The starting design was a 64-residue, three-helix minibinder set against a bacterial XRE family transcriptional regulator. All structures and binding effects described here are computed predictions, and they may be mistaken.

Target sequence: MAMTKAILEKWLVAQKRHRLSDRQVQMARELGLNPDKLGKIDNHRQEVWKTPLPQFIEDIYFKRFKREEPETVKPLKQIMAEMEVKKKQQKAKKEERRKQRALSSGSEE

Starting binder: SEEEDRKEFEKLFKKYAKRAEKASLKDLDKILDEFMKATYDLDVDKYDYYGFIDFIADLREEKQ

The binder's second and third helices and the loop between them made most of the contacts. At one end, its Asp29 and Asp33 formed salt bridges with target Arg64 and its Asp54 with target Lys63, while its Tyr50 and Ile53 rested against target Ile60. Further along, binder Lys46 lay against target Phe56, and binder Tyr40 and Asp41 hydrogen-bonded to Asn34 in a target loop. Like charges met where binder Arg60 approached target Arg64 and binder Arg6 approached target Lys40. Each round edited the incumbent, the best design up to that point, and was judged against it.

Round 1 tried K46W. Lys46, on the binder's third helix, had leaned against target Ile41, Thr51 and Phe56 and hydrogen-bonded to the backbone of the first two. Binding was predicted to stay about the same, so the starting design remained the incumbent. The tryptophan lay against target Leu38, Leu53 and Phe56. Binder Asp41 and Leu42 gained backbone hydrogen bonds with target Lys37, while Asp41 lost its bond to target Asn34. The new contacts may simply have balanced the lost ones.

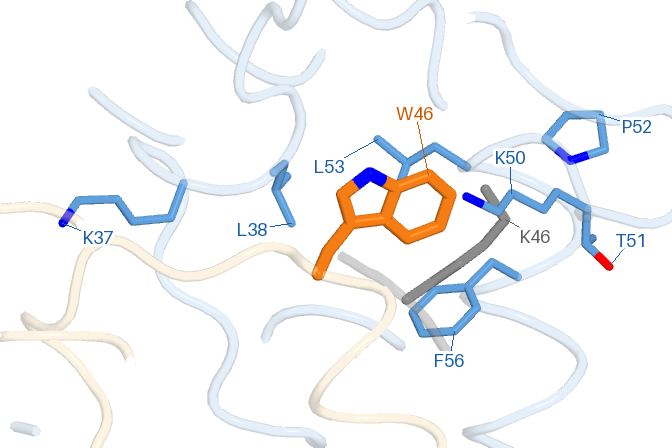
K46W beside target Lys37, Leu38, Leu53 and Phe56, with the old side chain in gray, the new one in orange and the target's residues in blue. These views use one predicted model apiece and draw its polar contacts as dashes; some don't hold up in repeat predictions, and the text doesn't count them.

Round 2 made D29A on the second helix, where Asp29 had formed a salt bridge with target Arg64. This was predicted to weaken binding sharply, and the variant could not be placed reliably on the target. Alanine has neither the charge nor the reach to pair with arginine, so the salt bridge was probably an important anchor.

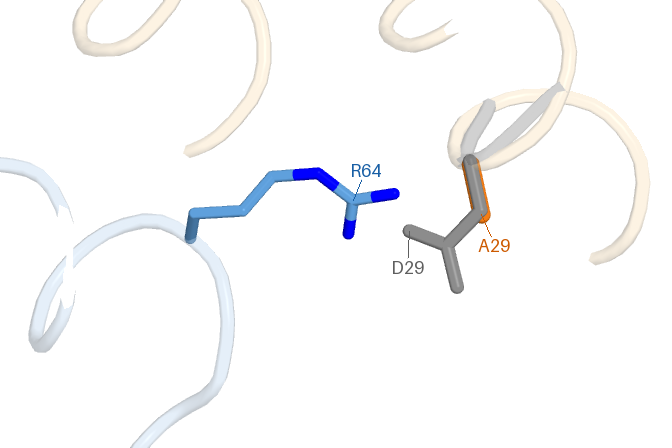
D29A near target Arg64, with the variant overlaid on the earlier design's pose.

In round 3 the edits were V44Y/D54Y. Val44 in the binder's loop had only grazed target Lys40 and Ile41, and Asp54 on the third helix had paired with target Lys63. The pair was predicted to weaken binding greatly and left no trustworthy binding arrangement. Losing the acid opposite Lys63 is a plausible cause, but so is crowding from a large ring in the loop.

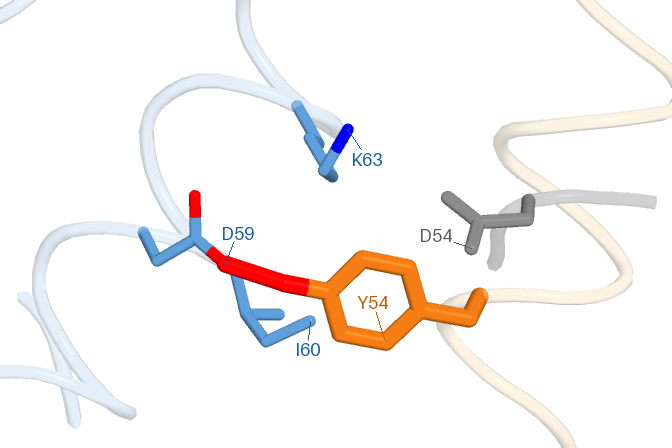
D54Y with target Asp59, Ile60 and Lys63.

Round 4 combined L42D/D54W, replacing a loop leucine that brushed target Lys37 and the same acidic partner of target Lys63. Predicted binding was far weaker, and the binder's position became uncertain. Both variants with an aromatic residue at position 54 had now fared badly, which fits a preference for an acid there, although each carried another edit that could be responsible.

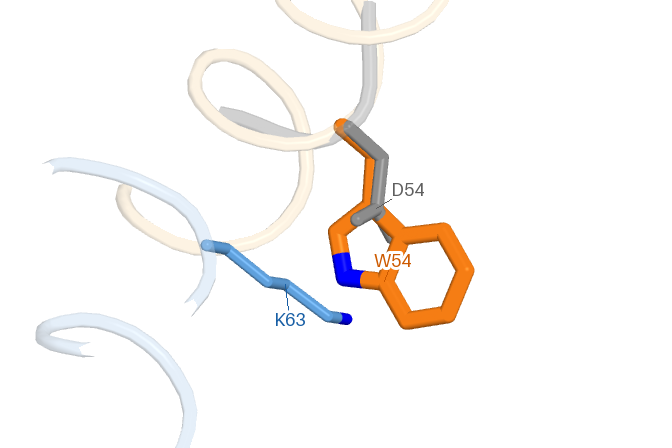
D54W near target Lys63, with the variant superimposed on the earlier design's pose.

Round 5 introduced L32Y/D41N/Y47R. Leu32 on the second helix had rested against target Arg64, Asp41 in the loop had hydrogen-bonded to target Asn34, and Tyr47 on the third helix had lain along target Trp49 and Lys50. Together they were predicted to strengthen binding, and this variant became the incumbent. Tyr32 kept the contact with Arg64 and added a hydrogen bond to the backbone of target Leu31, while Asn41 preserved the bond to Asn34. Arg47 stayed against Trp49 and formed a salt bridge with target Glu47, though it also sat near the positive Lys50. Binder Tyr50 lost contact with target Asp59. The new polar interactions may explain the gain, but no single edit can be credited.

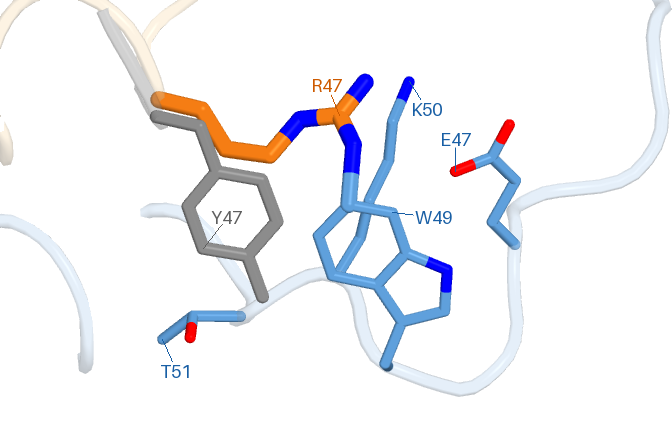
Y47R among target Glu47, Trp49, Lys50 and Thr51.

Round 6 tested Y40H at the end of the second helix, where Tyr40 had lain against target Asn34 and shared a backbone hydrogen bond with it. The edit was predicted to weaken binding, and no dependable pose emerged. Histidine is shorter and more polar than tyrosine, so it may have covered this stretch of target loop less well.

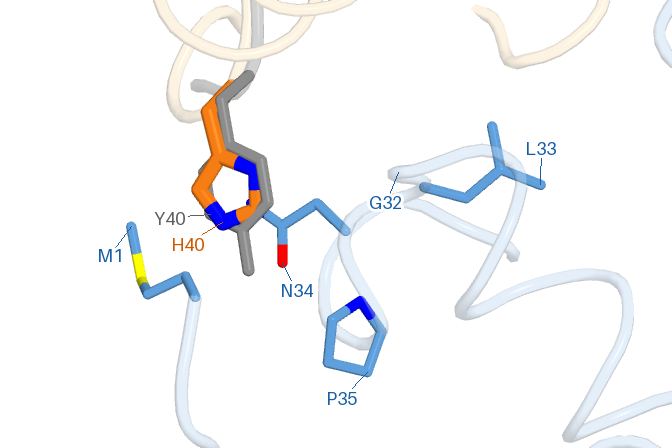
Y40H beside target Met1 and the loop from Gly32 to Pro35.

For round 7 the edits were D29T/I53L/E61D. Asp29 had paired with target Arg64, while on the third helix Ile53 had sat against target Ile60 and Lys63 and Glu61 had just reached target Lys66. The combination was predicted to weaken binding severely, with no clear placement of the binder. The edits at 53 and 61 were chemically mild, so the loss of charge at 29 is the likeliest cause, given round 2.

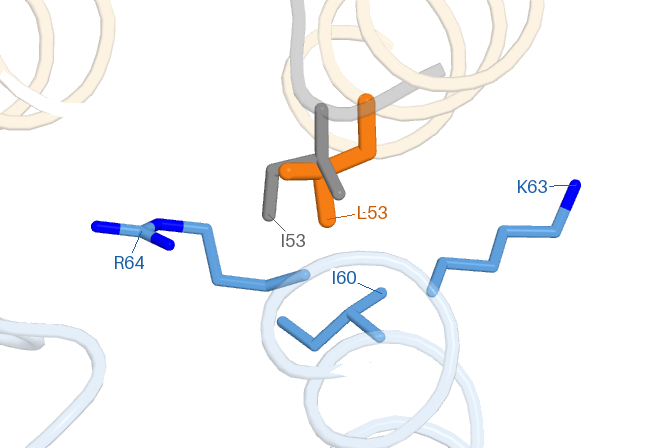
I53L with target Ile60, Lys63 and Arg64.

Round 8 tried D29W/Y40S/R47A. The old residues had supplied, in turn, the salt bridge to target Arg64, the contact with target Asn34, and the contacts with target Glu47 and Trp49. A large loss of binding was predicted, and the complex could not be modelled with confidence. Positions 29 and 40 had each proved sensitive alone, so either could have contributed, and the effect of shortening Arg47 cannot be separated out.

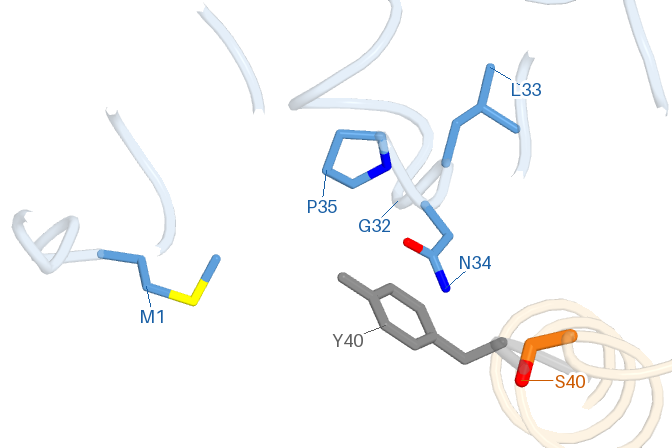
Y40S next to target Met1, Leu33 and Asn34.

Round 9 made Y40H/N41Y, changing neighboring binder residues that had both hydrogen-bonded with target Asn34. These edits were predicted to weaken binding greatly, again without a reliable pose. The drop exceeded that for Y40H alone, suggesting that tyrosine at 41 added a cost, perhaps because it could not reproduce the short polar link made by aspartate or asparagine.

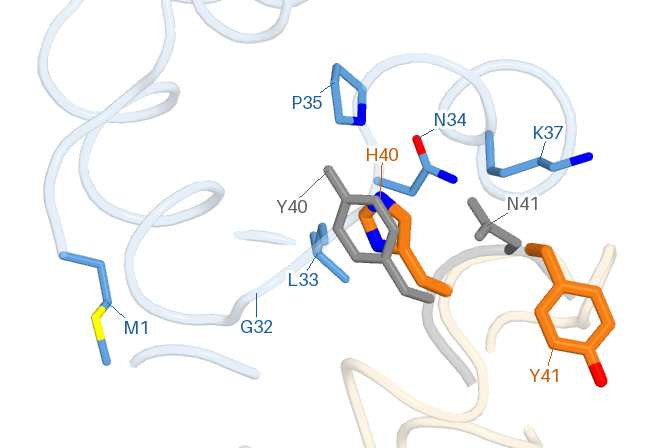
Y40H/N41Y with target Met1, Leu33, Asn34 and Lys37.

Round 10 brought D29K/Y40V/Y50K. Asp29 had paired with target Arg64, Tyr40 had covered target Asn34, and Tyr50 on the third helix had rested against target Phe56 and Ile60. Binding was predicted to be much weaker, and the binder found no well-defined seat. Lysine at 29 would put a positive charge opposite Arg64, and valine at 40 removed the ring. Those changes could account for the result, leaving the role of Y50K open.

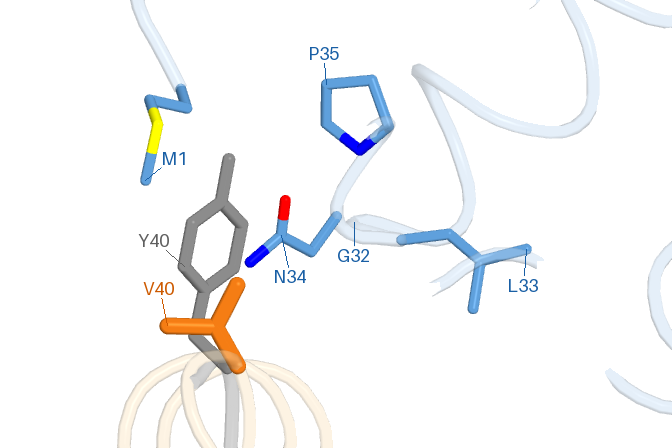
Y40V near target Met1, Leu33 and Asn34, with the variant overlaid on the earlier design's pose.

In round 11 the edits were Y50K/R60E, both on the third helix. Tyr50 had touched target Phe56 and Ile60, and Arg60 had sat close to the like-charged target Arg64. The pair was predicted to strengthen binding and was carried forward in the new incumbent. Glu60 formed a salt bridge with Arg64, while Lys50 kept the contacts with Phe56 and Ile60, presumably through its hydrocarbon stem. Binder Ile53 also gained contact with Arg64, and binder Ala57 with target Lys63. Turning repulsion into attraction is the most natural explanation, although R60E was not tested alone.

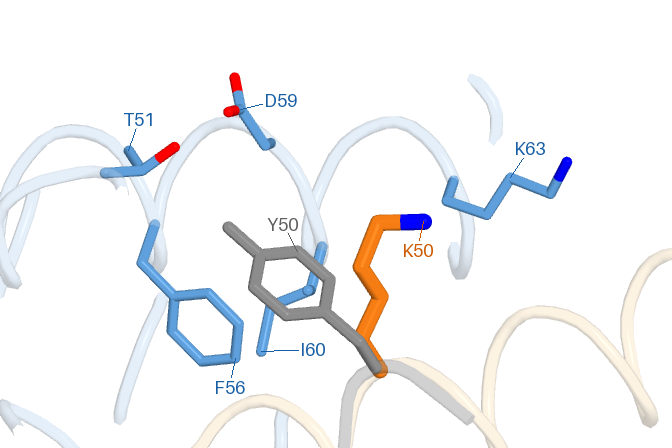
Y50K with target Thr51, Phe56, Asp59, Ile60 and Lys63.

Round 12 tested M36V on the second helix, where Met36 had made only light contact with target Leu31, Gly32 and Leu33. It was predicted to weaken binding sharply, leaving the pose in doubt. Such faint contacts do not explain so large an effect. Valine is shorter and less favorable in a helix, so it may have disturbed the binder's own structure.

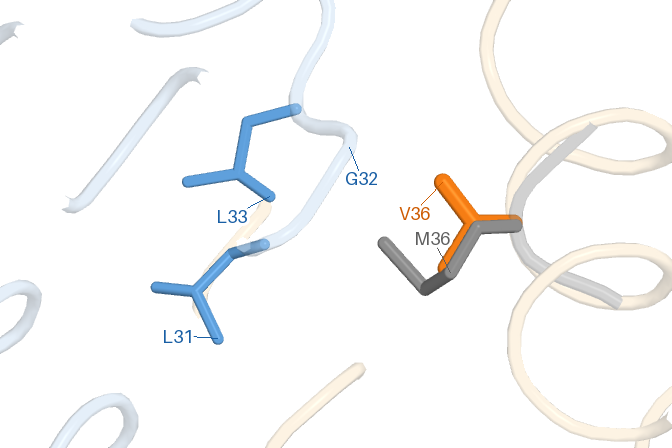
M36V near target Leu31, Gly32 and Leu33, with the variant superimposed on the earlier design's pose.

Round 13 made D29E, lengthening the residue that had paired with target Arg64. Predicted binding was essentially unchanged, and the incumbent kept Asp29. Glutamate formed the same salt bridge. Alongside the losses in every variant that removed this acid, the result suggests that charge mattered more here than exact length.

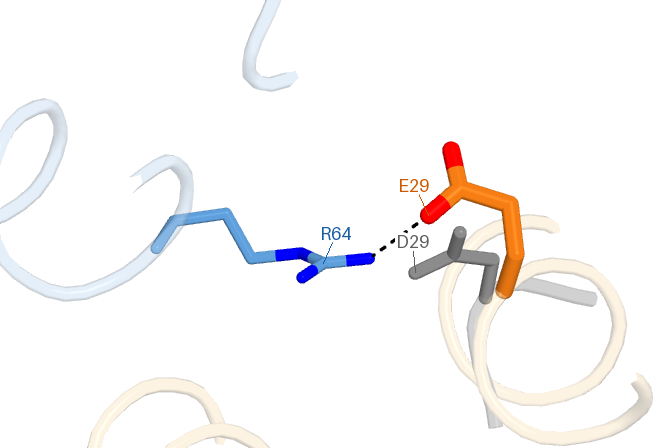
D29E beside target Arg64.

Round 14 combined Y32D/K37V/R47N. Tyr32 had lain against target Leu31 and Arg64 and hydrogen-bonded to the Leu31 backbone, Lys37 on the second helix had skimmed target Met1, and Arg47 in this incumbent had rested along target Trp49 and Lys50. The set was predicted to weaken binding greatly, and no credible pose was found. An extra acid near Arg64 did not rescue it. Shorter side chains at 32 and 47 probably gave up useful surface contact, though the edits cannot be disentangled.

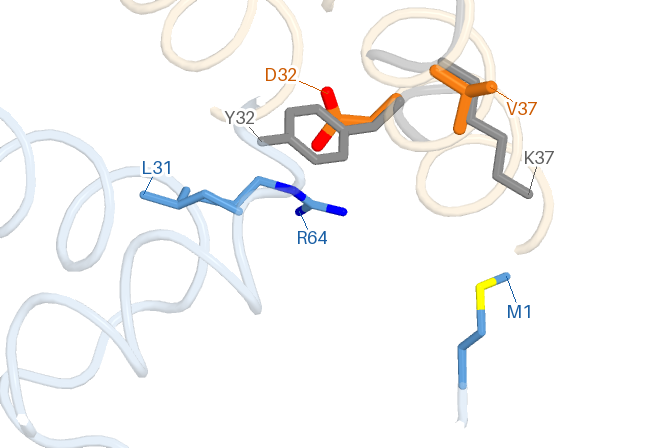
Y32D/K37V near target Met1, Leu31 and Arg64, with the variant overlaid on the earlier design's pose.

Round 15 tried Y32V/D43N/R47Y. Tyr32 had contacted target Leu31 and Arg64, Asp43 in the loop had by now formed a salt bridge with target Lys37, and Arg47 had touched target Trp49 and Lys50. The prediction was for far weaker binding, with the binder's placement unresolved. Tyrosine at 47 had been compatible with the starting pose, so suspicion falls more on the lost ring at 32 or the lost charge at 43.

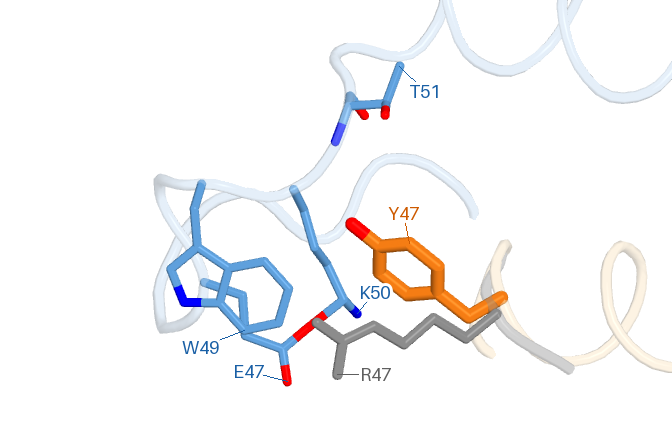
R47Y among target Glu47, Trp49, Lys50 and Thr51, with the variant superimposed on the earlier design's pose.

In round 16 the edit was Y49N, on the third helix, where binder Tyr49 had rested against target Ile41. This was predicted to weaken binding severely. The binder shifted, Asn49 only brushed target Leu33, and binder Ile53 and Asp54 lost contact with target Lys63. The ring may have helped set the helix's position, which would explain why a small polar replacement had effects further along it.

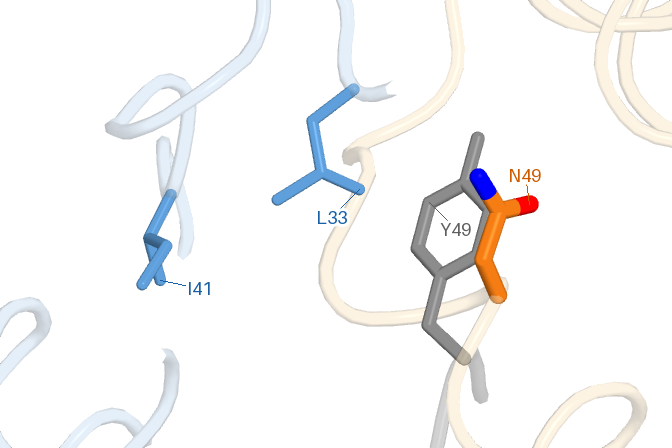
Y49N with target Leu33 and Ile41.

Round 17 tested K46V. Lys46 had lain against target Ile41 and Phe56 and hydrogen-bonded to the backbone of target Thr51. The edit was predicted to strengthen binding, making this variant the incumbent. Val46 nestled against target Leu33, Leu38 and Phe56, and its backbone hydrogen-bonded to that of target Lys37. Binder Arg47 took over the bond to the Thr51 backbone. Tryptophan had also reached this hydrophobic patch without a gain, albeit in an earlier design, so valine's compact shape probably mattered as well as its nonpolar character.

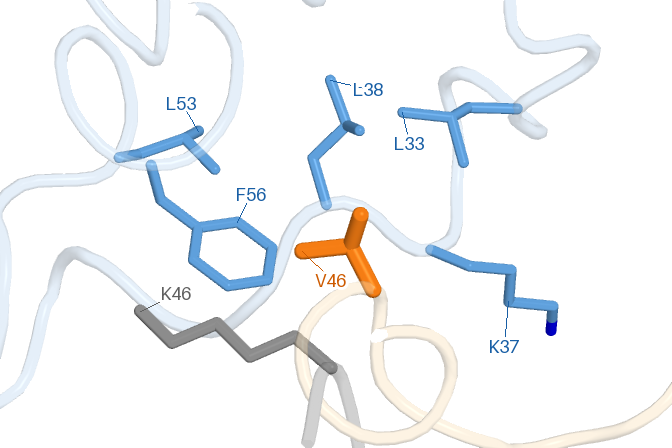
K46V among target Leu33, Lys37, Leu38, Leu53 and Phe56, with the old binder overlaid on the new pose.

The best design overall was that of round 17, carrying L32Y/D41N/K46V/Y47R/Y50K/R60E. It was predicted to bind far more strongly than the starting design, and its interface was modelled with confidence.

Final binder: SEEEDRKEFEKLFKKYAKRAEKASLKDLDKIYDEFMKATYNLDVDVRDYKGFIDFIADLEEEKQ

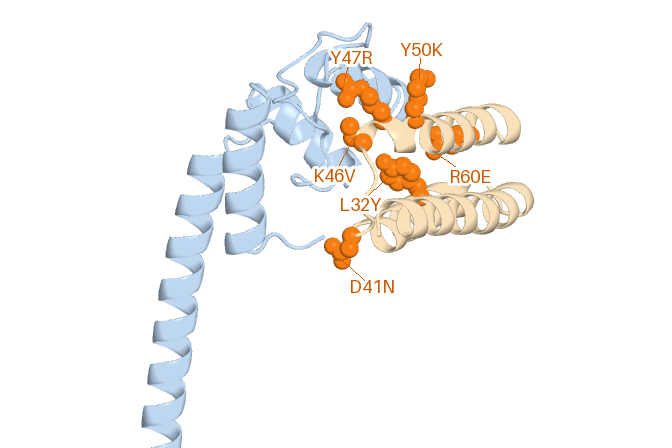
The whole final complex, with the target in pale blue, the binder in pale orange and the side chains that differ from the start as orange spheres.

The predictions favor a binder that meets the target's basic helix with acids. In the final model, binder Asp29 and Glu60 paired with target Arg64, and binder Asp58 paired with target Lys63, which Asp54 and Ala57 also touched. The evidence was clearest at position 29, where aspartate or glutamate served. Tyr32 and Ile53 added contact around Arg64, with Tyr32 also bonding to the target's Leu31 backbone and Ile53 reaching target Ile60.

Across the rest of the site, the predictions favor a compact hydrophobic residue at binder position 46 against target Leu33, Leu38 and Phe56, tyrosine at 40 over target Met1 and Asn34, and a small polar residue at 41. Long side chains at 47 and 50 lay against Phe56, although Arg47 remained close to the like-charged target Lys50 and its salt bridge to target Glu47 did not persist. Binder Met36 and Tyr49 appear worth keeping despite their modest contacts. The predictions argue against removing the acid at 29 or the rings at 40 and 49 and, less firmly because those edits came in groups, against positive charge facing Arg64, a short side chain at 32 or a bulky aromatic at 54.